User: A loop cysteine, followed directly by a proline, sits beside the helices of this site on a UPF0033 domain-containing protein from Magnetovibrio sp. The binder is a nanobody, numbered sequentially along its chain.

Target: MEKRLDLRGLSCPIPVLKANKAIRQMSAGDVLVCEVTDPASPGDFQNFCSSTGHQLISCETHDASWVLIIKLSA

Starting binder: EVQLVESGGGLVQPGGSLRLSCAASGRTSGISIMGWYRQAPGKGRELVAGINVRTGSTGYADSVKGRFTISRDNAKNTLYLQMNSLRPEDTAVYYCAFIDFSRGSGYGYTKEYWGQGTLVTVSS

This is the structural model for those sequences.
């Protein structure tokens, strides 16, 4: 399952908090895709993933935004 | 174990101000994010504001941006929410939350500590 969150315009740590809430309704192996615009968000999500054990698969830059792809770990 | 107690809620006129406090007791080392949430009657709990403990960054829901300010006092383990220019739609039970992103089980475990809530009523 893949879920996508539009988190553009939100300042840290709001994006990672919304991602964490979404993960509560997801399962291991699922993919969460987050689009963010706060330049602090990529680092915030890297810390979130390393702390929780979820896998930050990619962090793609798209003009003035980042697309963060996270695989939920078992 | 962390225990959280909110205070500062009450009845206020539109345009008024309130300052909410969240006093933490117990071991707070390892908390990643501190935040305020609210739940209006018949609605789900929504995120209002958050602060990242590691970086100090603060963020707000669009509905409160410019009117509410989250802050904390590290020495006292106290989280604050200054609420200005209050509107009737701000009426809700406000909860503080301390969130630890520690790994635990399965796909990542987050420990969430919640207070009992404090009621804010904004009545025209």
């Amino acid at each position: 399952m893949e879920k996508r969150l539009d988190l553009r315009g939100l300042s840290c740590p709001i994006p990672v908090l919304k991602a964490n809430k979404a993960i509560r309704q997801m399962s291991a192996g699922d993919v969460l895709v987050c689009e963010v615009t706060d330049p602090a968000s990529p680092g915030d999500f890297q810390n979130f993933c390393s702390s929780t054990g979820h896998q930050l698969i990619s962090c793609e830059t798209h003009d003035a935004s980042w697309v963060l792809i996270i695989k939920l770990s078992a | 174990e962390v225990q959280l107690v909110e205070s500062g809620g009450g009845l206020v006129q539109p345009g008024g101000s309130l300052r909410l406090s969240c006093a933490a007791s117990g071991r707070t080392s390892g908390i990643s994010i501190m935040g305020w949430y609210r739940q209006a009657p018949g609605k789900g709990r929504e995120l209002v504001a958050g602060i990242n403990v590691r970086t100090g960054s603060t963020g707000y829901a669009d509905s409160v941006k410019g009117r509410f300010t989250i802050s904390r006092d590290n020495a006292k383990n106290t989280l604050y929410l200054q609420m200005n220019s209050l509107r009737p739609e701000d009426t809700a039970v406000y909860y503080c939350a301390f969130i630890d992103f520690s790994r635990g089980s399965g796909y990542g475990y987050t420990k969430e500590y919640w207070g009992q809530g404090t009621l804010v009523t904004v009545s025209s």

What can you tell me about changes to it?

Reply: Every structure and outcome I describe is a computer's prediction, and none is a laboratory measurement. Each design is built on the running best and compared with it.

User: Binder Ile33 in CDR1 rests on target Pro13 and Leu17, and Phe101 in CDR3 on target Val16, Phe48 and Thr52. Would skipping Ile33→Met + Phe101→Asn mean missing a better binder?

Reply: No, predicted binding falls sharply, and no reliable pose emerges. Small, polar asparagine probably suits that largely hydrophobic patch poorly, though methionine may contribute.

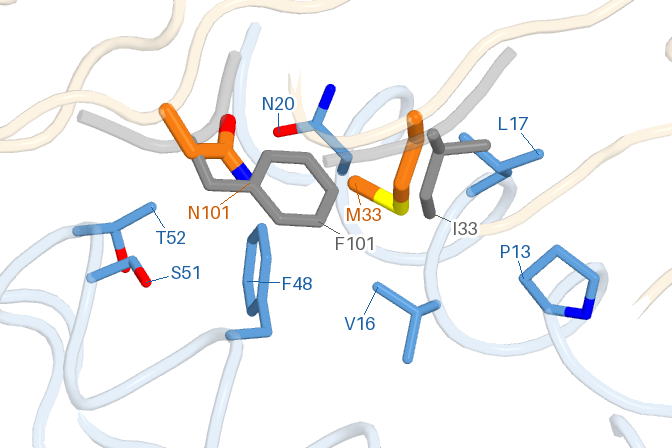
Phe101→Asn and Ile33→Met near target Pro13, Val16, Leu17 and Phe48, with old side chains gray, new ones orange and target residues blue. Each close-up shows one of several predicted models, with close polar atoms joined by dashes; only those that persist from model to model count as bonds in the text.

User: Binder Gly50 in CDR2 grazes target Pro13, Ile14 and Leu17. What happens with Gly50→Lys + Phe101→Tyr?

Reply: Predicted binding drops steeply, again without a dependable pose. Either a charge or an added hydroxyl could be costly to bury against hydrophobic residues.

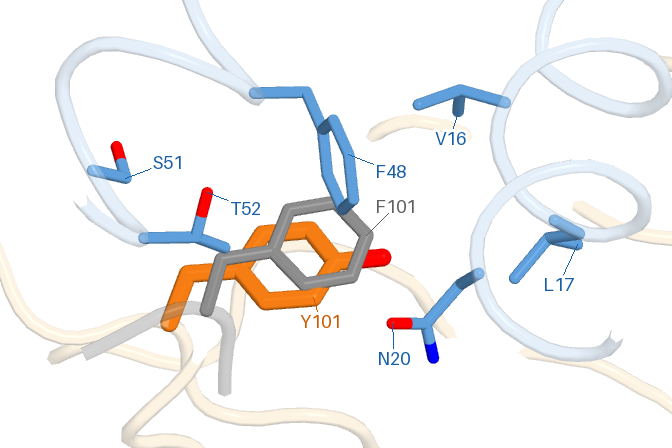
Phe101→Tyr, laid onto the earlier pose, near target Val16, Phe48 and Thr52.

User: In CDR3, Tyr107 brushes target Thr52, Ser73 and Ala74, while Lys111 has no lasting contact. Would Tyr107→Pro + Lys111→Asn make the complex more or less stable?

Reply: More stable, by prediction, so this becomes the running best. Pro107 lies against target Arg24 and Met26, while Asn111 hydrogen-bonds to target Asn20, which Phe101 now also contacts. A stiffer loop and well-matched amides could both help.

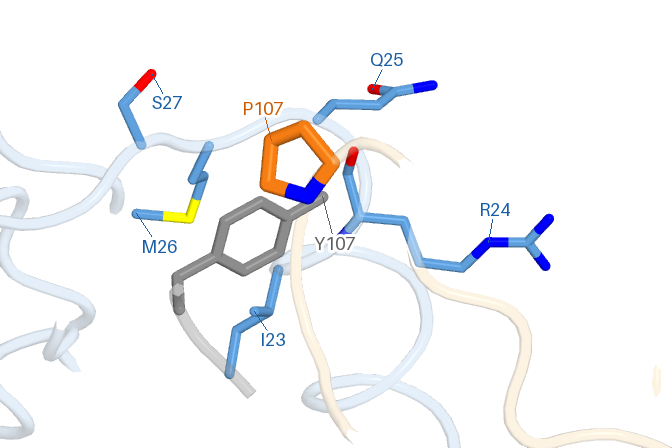
Tyr107→Pro near target Arg24 and Met26, with the old binder laid onto the new pose.

User: Ile33 contacts target Pro13 and Leu17, CDR2's Ile51 skims Pro13, and CDR3's Gly104 has no steady partner. How does a binder carrying Ile33→Leu + Ile51→Leu + Gly104→Pro fare?

Reply: Predicted binding improves, and all three carry forward. Leu33 additionally reaches target Val16, while Leu51 and Pro104 add no contacts. Phe101 trades target Asn20 for Ser51. Fuller hydrophobic packing or a less flexible loop may explain the gain.

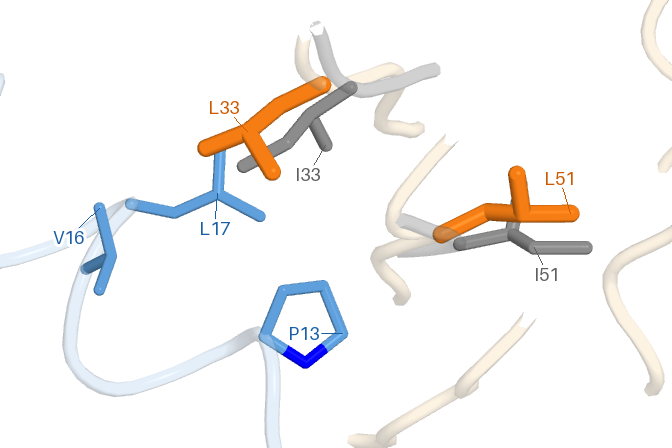
Ile33→Leu and Ile51→Leu near target Pro13, Val16 and Leu17.

User: CDR3's Gly106 lightly touches target Ile23, Arg24 and Met26, and Asn111 bonds to target Asn20. Would I lose a better binder by dropping Gly106→Thr + Asn111→Gln?

Reply: No, predicted binding declines. Neither new residue holds a contact, and Leu33 loses target Val16, although binder Thr110 and Glu112 pick up target Arg24. Glutamine may be too long for asparagine's bond.

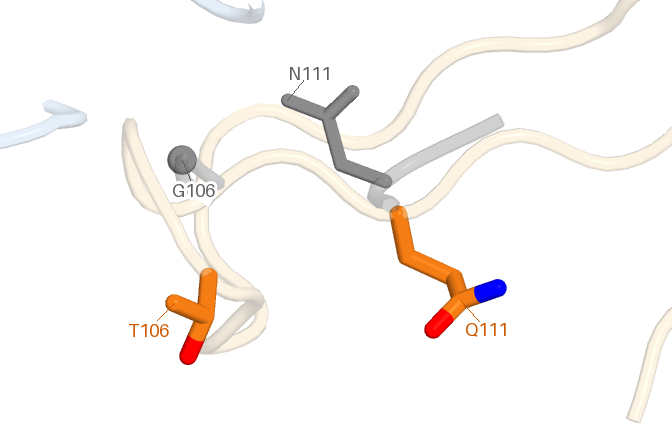
Gly106→Thr and Asn111→Gln, with the old binder laid onto the new pose and no target residue close enough to draw.

User: CDR2's Arg54 lies against target Asn47 and hydrogen-bonds to it. Pro107 now only grazes target Arg24, Met26 and Ser27. What does Arg54→Thr + Pro107→Gly do?

Reply: Binding is expected to go down. The pose shifts, Thr54 holds nothing, and Gly107 drifts toward target His54, Ser73 and Ala74. Binder Thr110 replaces Asn111 in bonding to target Asn20. Threonine probably lacks reach, and glycine may loosen the loop.

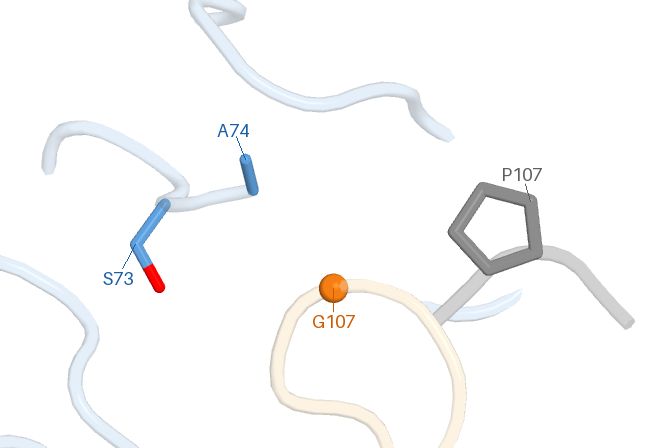
Pro107→Gly near target Ser73 and Ala74, with the old binder laid onto the new pose.

User: In CDR2, Thr55 brushes target Asp44 and Ser57 rests on target Cys12. How stable is the complex with Thr55→Ser + Ser57→Thr + Asn111→Ser?

Reply: Far less stable in the model. Ser55 and Ser111 lack steady contacts, and Thr57 only skims target Cys12 and Pro13. Thr110 again takes over target Asn20, apparently without making up for these losses.

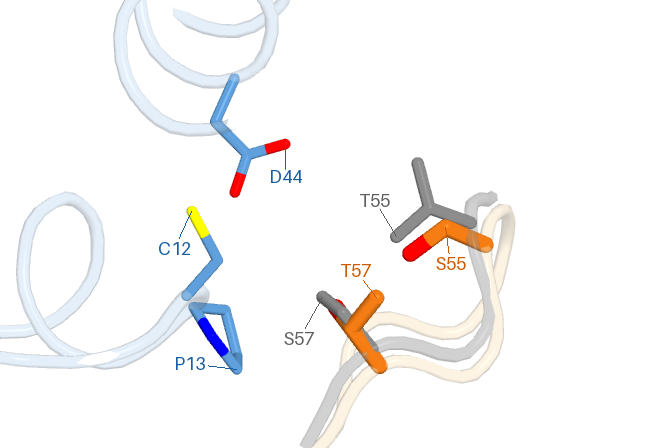
Ser57→Thr and Thr55→Ser near target Cys12, Pro13 and Asp44.

User: Gly50 sits by target Pro13, Ile14 and Leu17, and CDR3's Ser105 grazes target Asn20 and Ile23. What if the binder carries Gly50→Ser + Ser105→Arg?

Reply: Predicted binding deteriorates badly. The nanobody docks differently, with Ser50 at target Thr61 and Trp66, and Arg105 on target Ala40 and Gly43. The original pose may not accommodate one or both side chains.

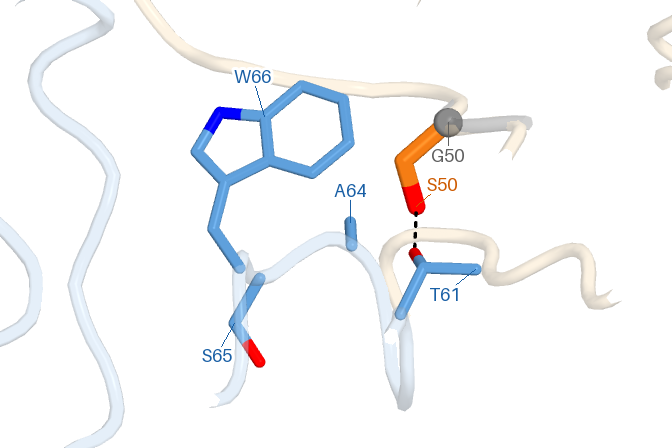
Gly50→Ser near target Thr61 and Trp66, with the old binder laid onto the new pose.

User: Arg54 holds target Asn47, and CDR3's Ile99 lightly touches target Leu17 and Asn20. Is Arg54→Phe + Ile99→Ser worth keeping on the panel?

Reply: No, computed binding is much weaker. Phe54 finds no partner, Ser99 only brushes target Leu17, and Phe101 swaps target Ser51 for Asn20. Phenylalanine cannot supply arginine's hydrogen bond, which plausibly contributes.

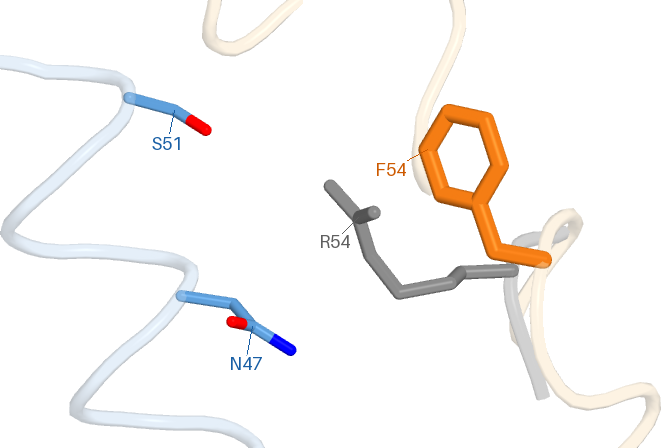
Arg54→Phe near target Asn47 and Ser51.

User: CDR2's Gly59 shares a backbone hydrogen bond with target Cys12, while Thr55 and Ser105 make only their glancing contacts. What happens with Thr55→Ile + Gly59→Ser + Ser105→Asn?

Reply: Predicted binding plunges, leaving no trustworthy pose. A side chain at 59 might obstruct the close backbone approach, but the three effects cannot be separated.

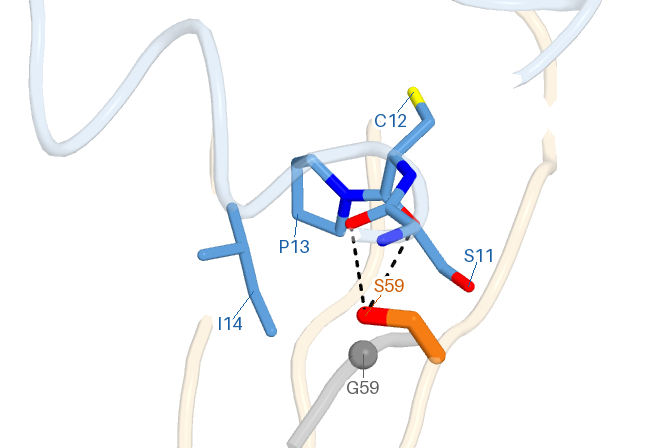
Gly59→Ser near target Ser11, Cys12, Pro13 and Ile14.

User: Binder Leu51 skims target Pro13, and CDR3's Ser102 skims target Ser51. Does Leu51→Ile + Ser102→Gly steady or unsettle the complex?

Reply: The modelled complex is much less stable. Both positions keep their faint contacts. Leu33 loses target Val16, while binder Lys65 and Glu112 gain target Gly9 and Arg24. These contacts hardly explain so large a fall.

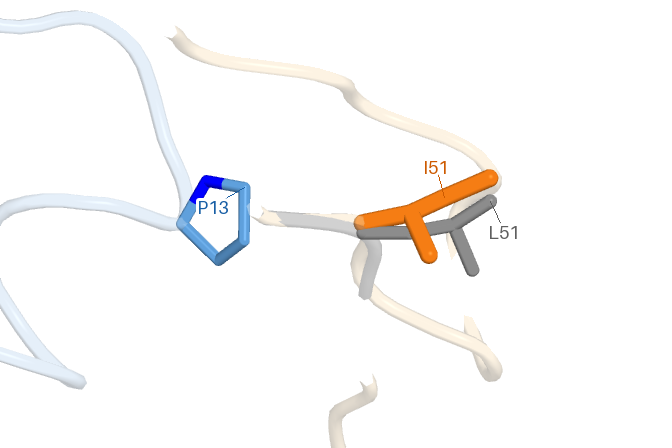
Leu51→Ile near target Pro13.

User: Ser57 rests on target Cys12, and CDR3's Tyr109 grazes target Arg24. How does binding respond to Ser57→Arg + Tyr109→Leu?

Reply: It is predicted to improve, making this the running best. Arg57 settles on target Ala40, while Leu109 still only grazes target Arg24. Arginine's reach, and its positive charge on the helix bearing target Asp44, may help, though neither change appears alone.

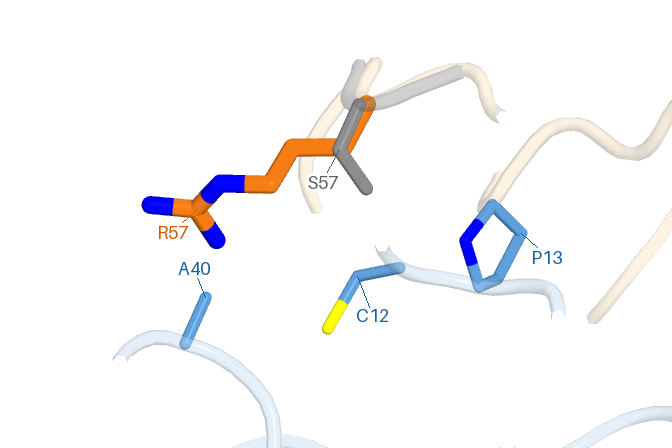
Ser57→Arg near target Cys12, Pro13 and Ala40.

User: Gly50, Thr55 and Leu109 have light contacts, with the target's Pro13 patch, Asp44 and Arg24 respectively. Would omitting Gly50→Ser + Thr55→Glu + Leu109→Ile cost me a better binder?

Reply: No, expected binding falls a long way, with no convincing pose. Serine may crowd the hydrophobic patch, and glutamate could repel target Asp44.

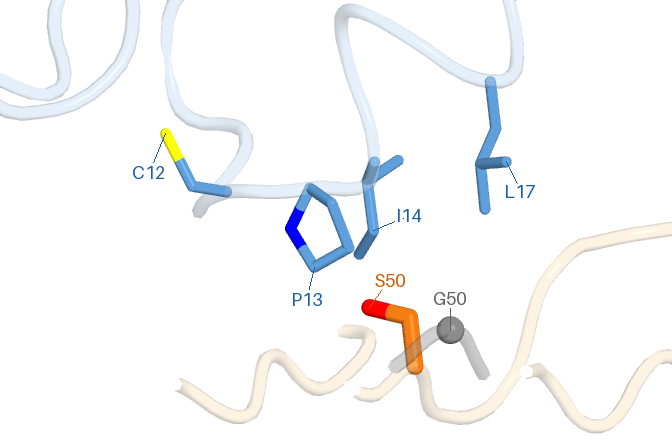
Gly50→Ser near target Pro13, Ile14 and Leu17.

User: Gly50 still skims that patch, and Phe101 covers target Val16, Phe48, Ser51 and Thr52. What happens with Gly50→Val + Phe101→Met?

Reply: Predicted binding goes down. Val50 does pack against target Pro13, Ile14 and Leu17, and Met101 against Val16, Asn20 and Phe48. But Leu33 loses target Val16, and binder Asn52 its hydrogen bond to target Asp44. Valine may displace its neighbours, and methionine lacks the ring's broad face.

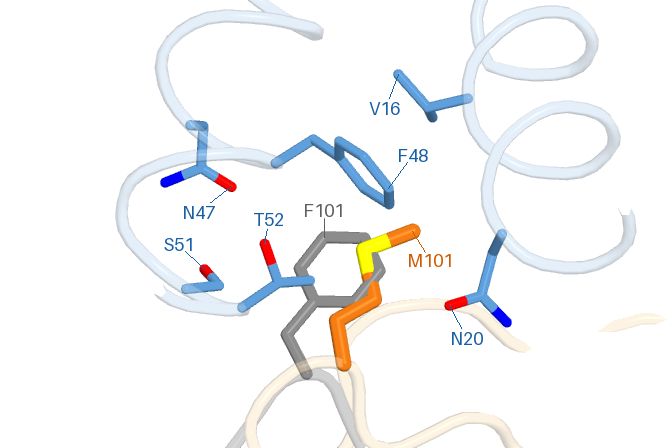
Phe101→Met near target Val16, Asn20 and Phe48.

User: With Phe101 on that same surface and Gly106 brushing target Ile23, Arg24 and Met26, is the complex more or less stable after Phe101→Ile + Gly106→Glu?

Reply: Less stable, as computed. Ile101 keeps only target Phe48 and Ser51, and Glu106 holds nothing. Leu33 loses target Val16, and Asn111 its bond to target Asn20. Isoleucine seems too small to span the patch.

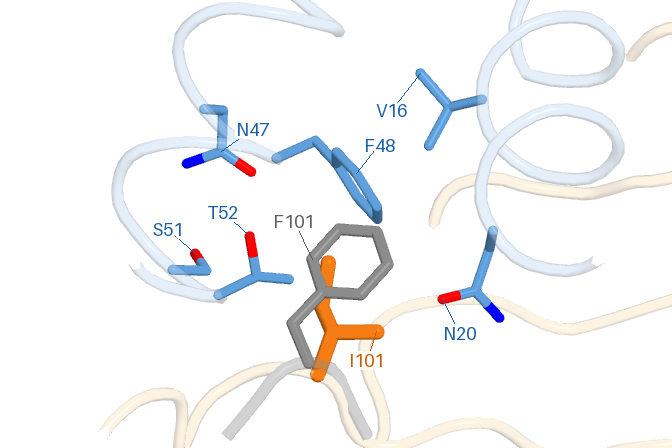
Phe101→Ile near target Val16, Phe48 and Ser51.

User: Arg57 rests on target Ala40, Gly59 now just skims target Ser11 through Ile14, and Ser102 grazes target Ser51. What about a binder carrying Arg57→Gly + Gly59→Tyr + Ser102→Met?

Reply: Predicted binding suffers heavily, and no credible pose forms. Glycine removes the side chain that reached target Ala40, and tyrosine may collide with the cysteine loop.

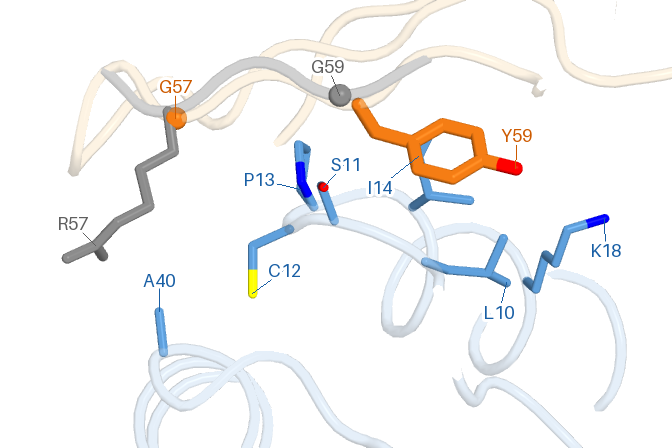
Gly59→Tyr and Arg57→Gly, laid onto the earlier pose, near target Cys12, Pro13 and Ala40.

User: Which design is best overall?

Reply: The one carrying Ile33→Leu + Ile51→Leu + Ser57→Arg + Gly104→Pro + Tyr107→Pro + Tyr109→Leu + Lys111→Asn. It is predicted to bind far better than the start, with a confidently modelled interface.

Final binder: EVQLVESGGGLVQPGGSLRLSCAASGRTSGISLMGWYRQAPGKGRELVAGLNVRTGRTGYADSVKGRFTISRDNAKNTLYLQMNSLRPEDTAVYYCAFIDFSRPSGPGLTNEYWGQGTLVTVSS

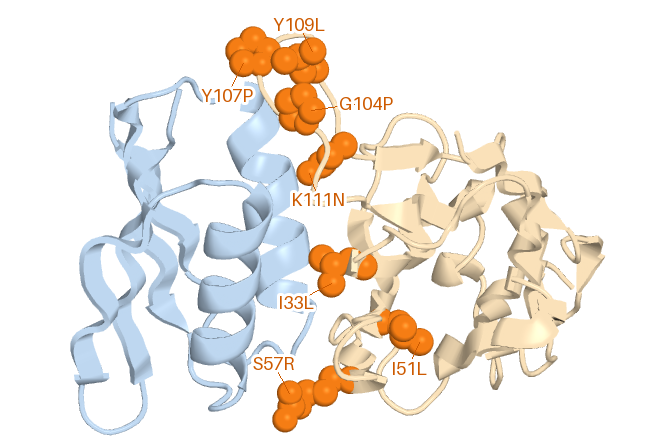
The whole final complex, with the target pale blue, the binder pale orange and side chains that differ from the start as orange spheres.

User: What does this target want from a binder?

Reply: The predictions favor a hydrophobic centre with polar edges. Binder Leu33 and framework Leu47 together cover target Pro13, Ile14, Val16 and Leu17. Phe101 spans target Val16, Phe48, Ser51 and Thr52, and every design replacing that ring fares worse.

At one edge, the target's Asp44 takes a hydrogen bond from binder Asn52 and a salt bridge from binder Arg54, while long Arg57 reaches target Ala40. At the other, the amide of Asn111 pairs with target Asn20, and acidic Glu112 forms a salt bridge with target Arg24. Prolines at binder 104 and 107 may steady CDR3.

The predictions argue against side chains at binder Gly50 and Gly59, uncharged replacements for Arg54, and lengthening or shortening Asn111. Because changes always come in groups, each of these single-position lessons remains an inference.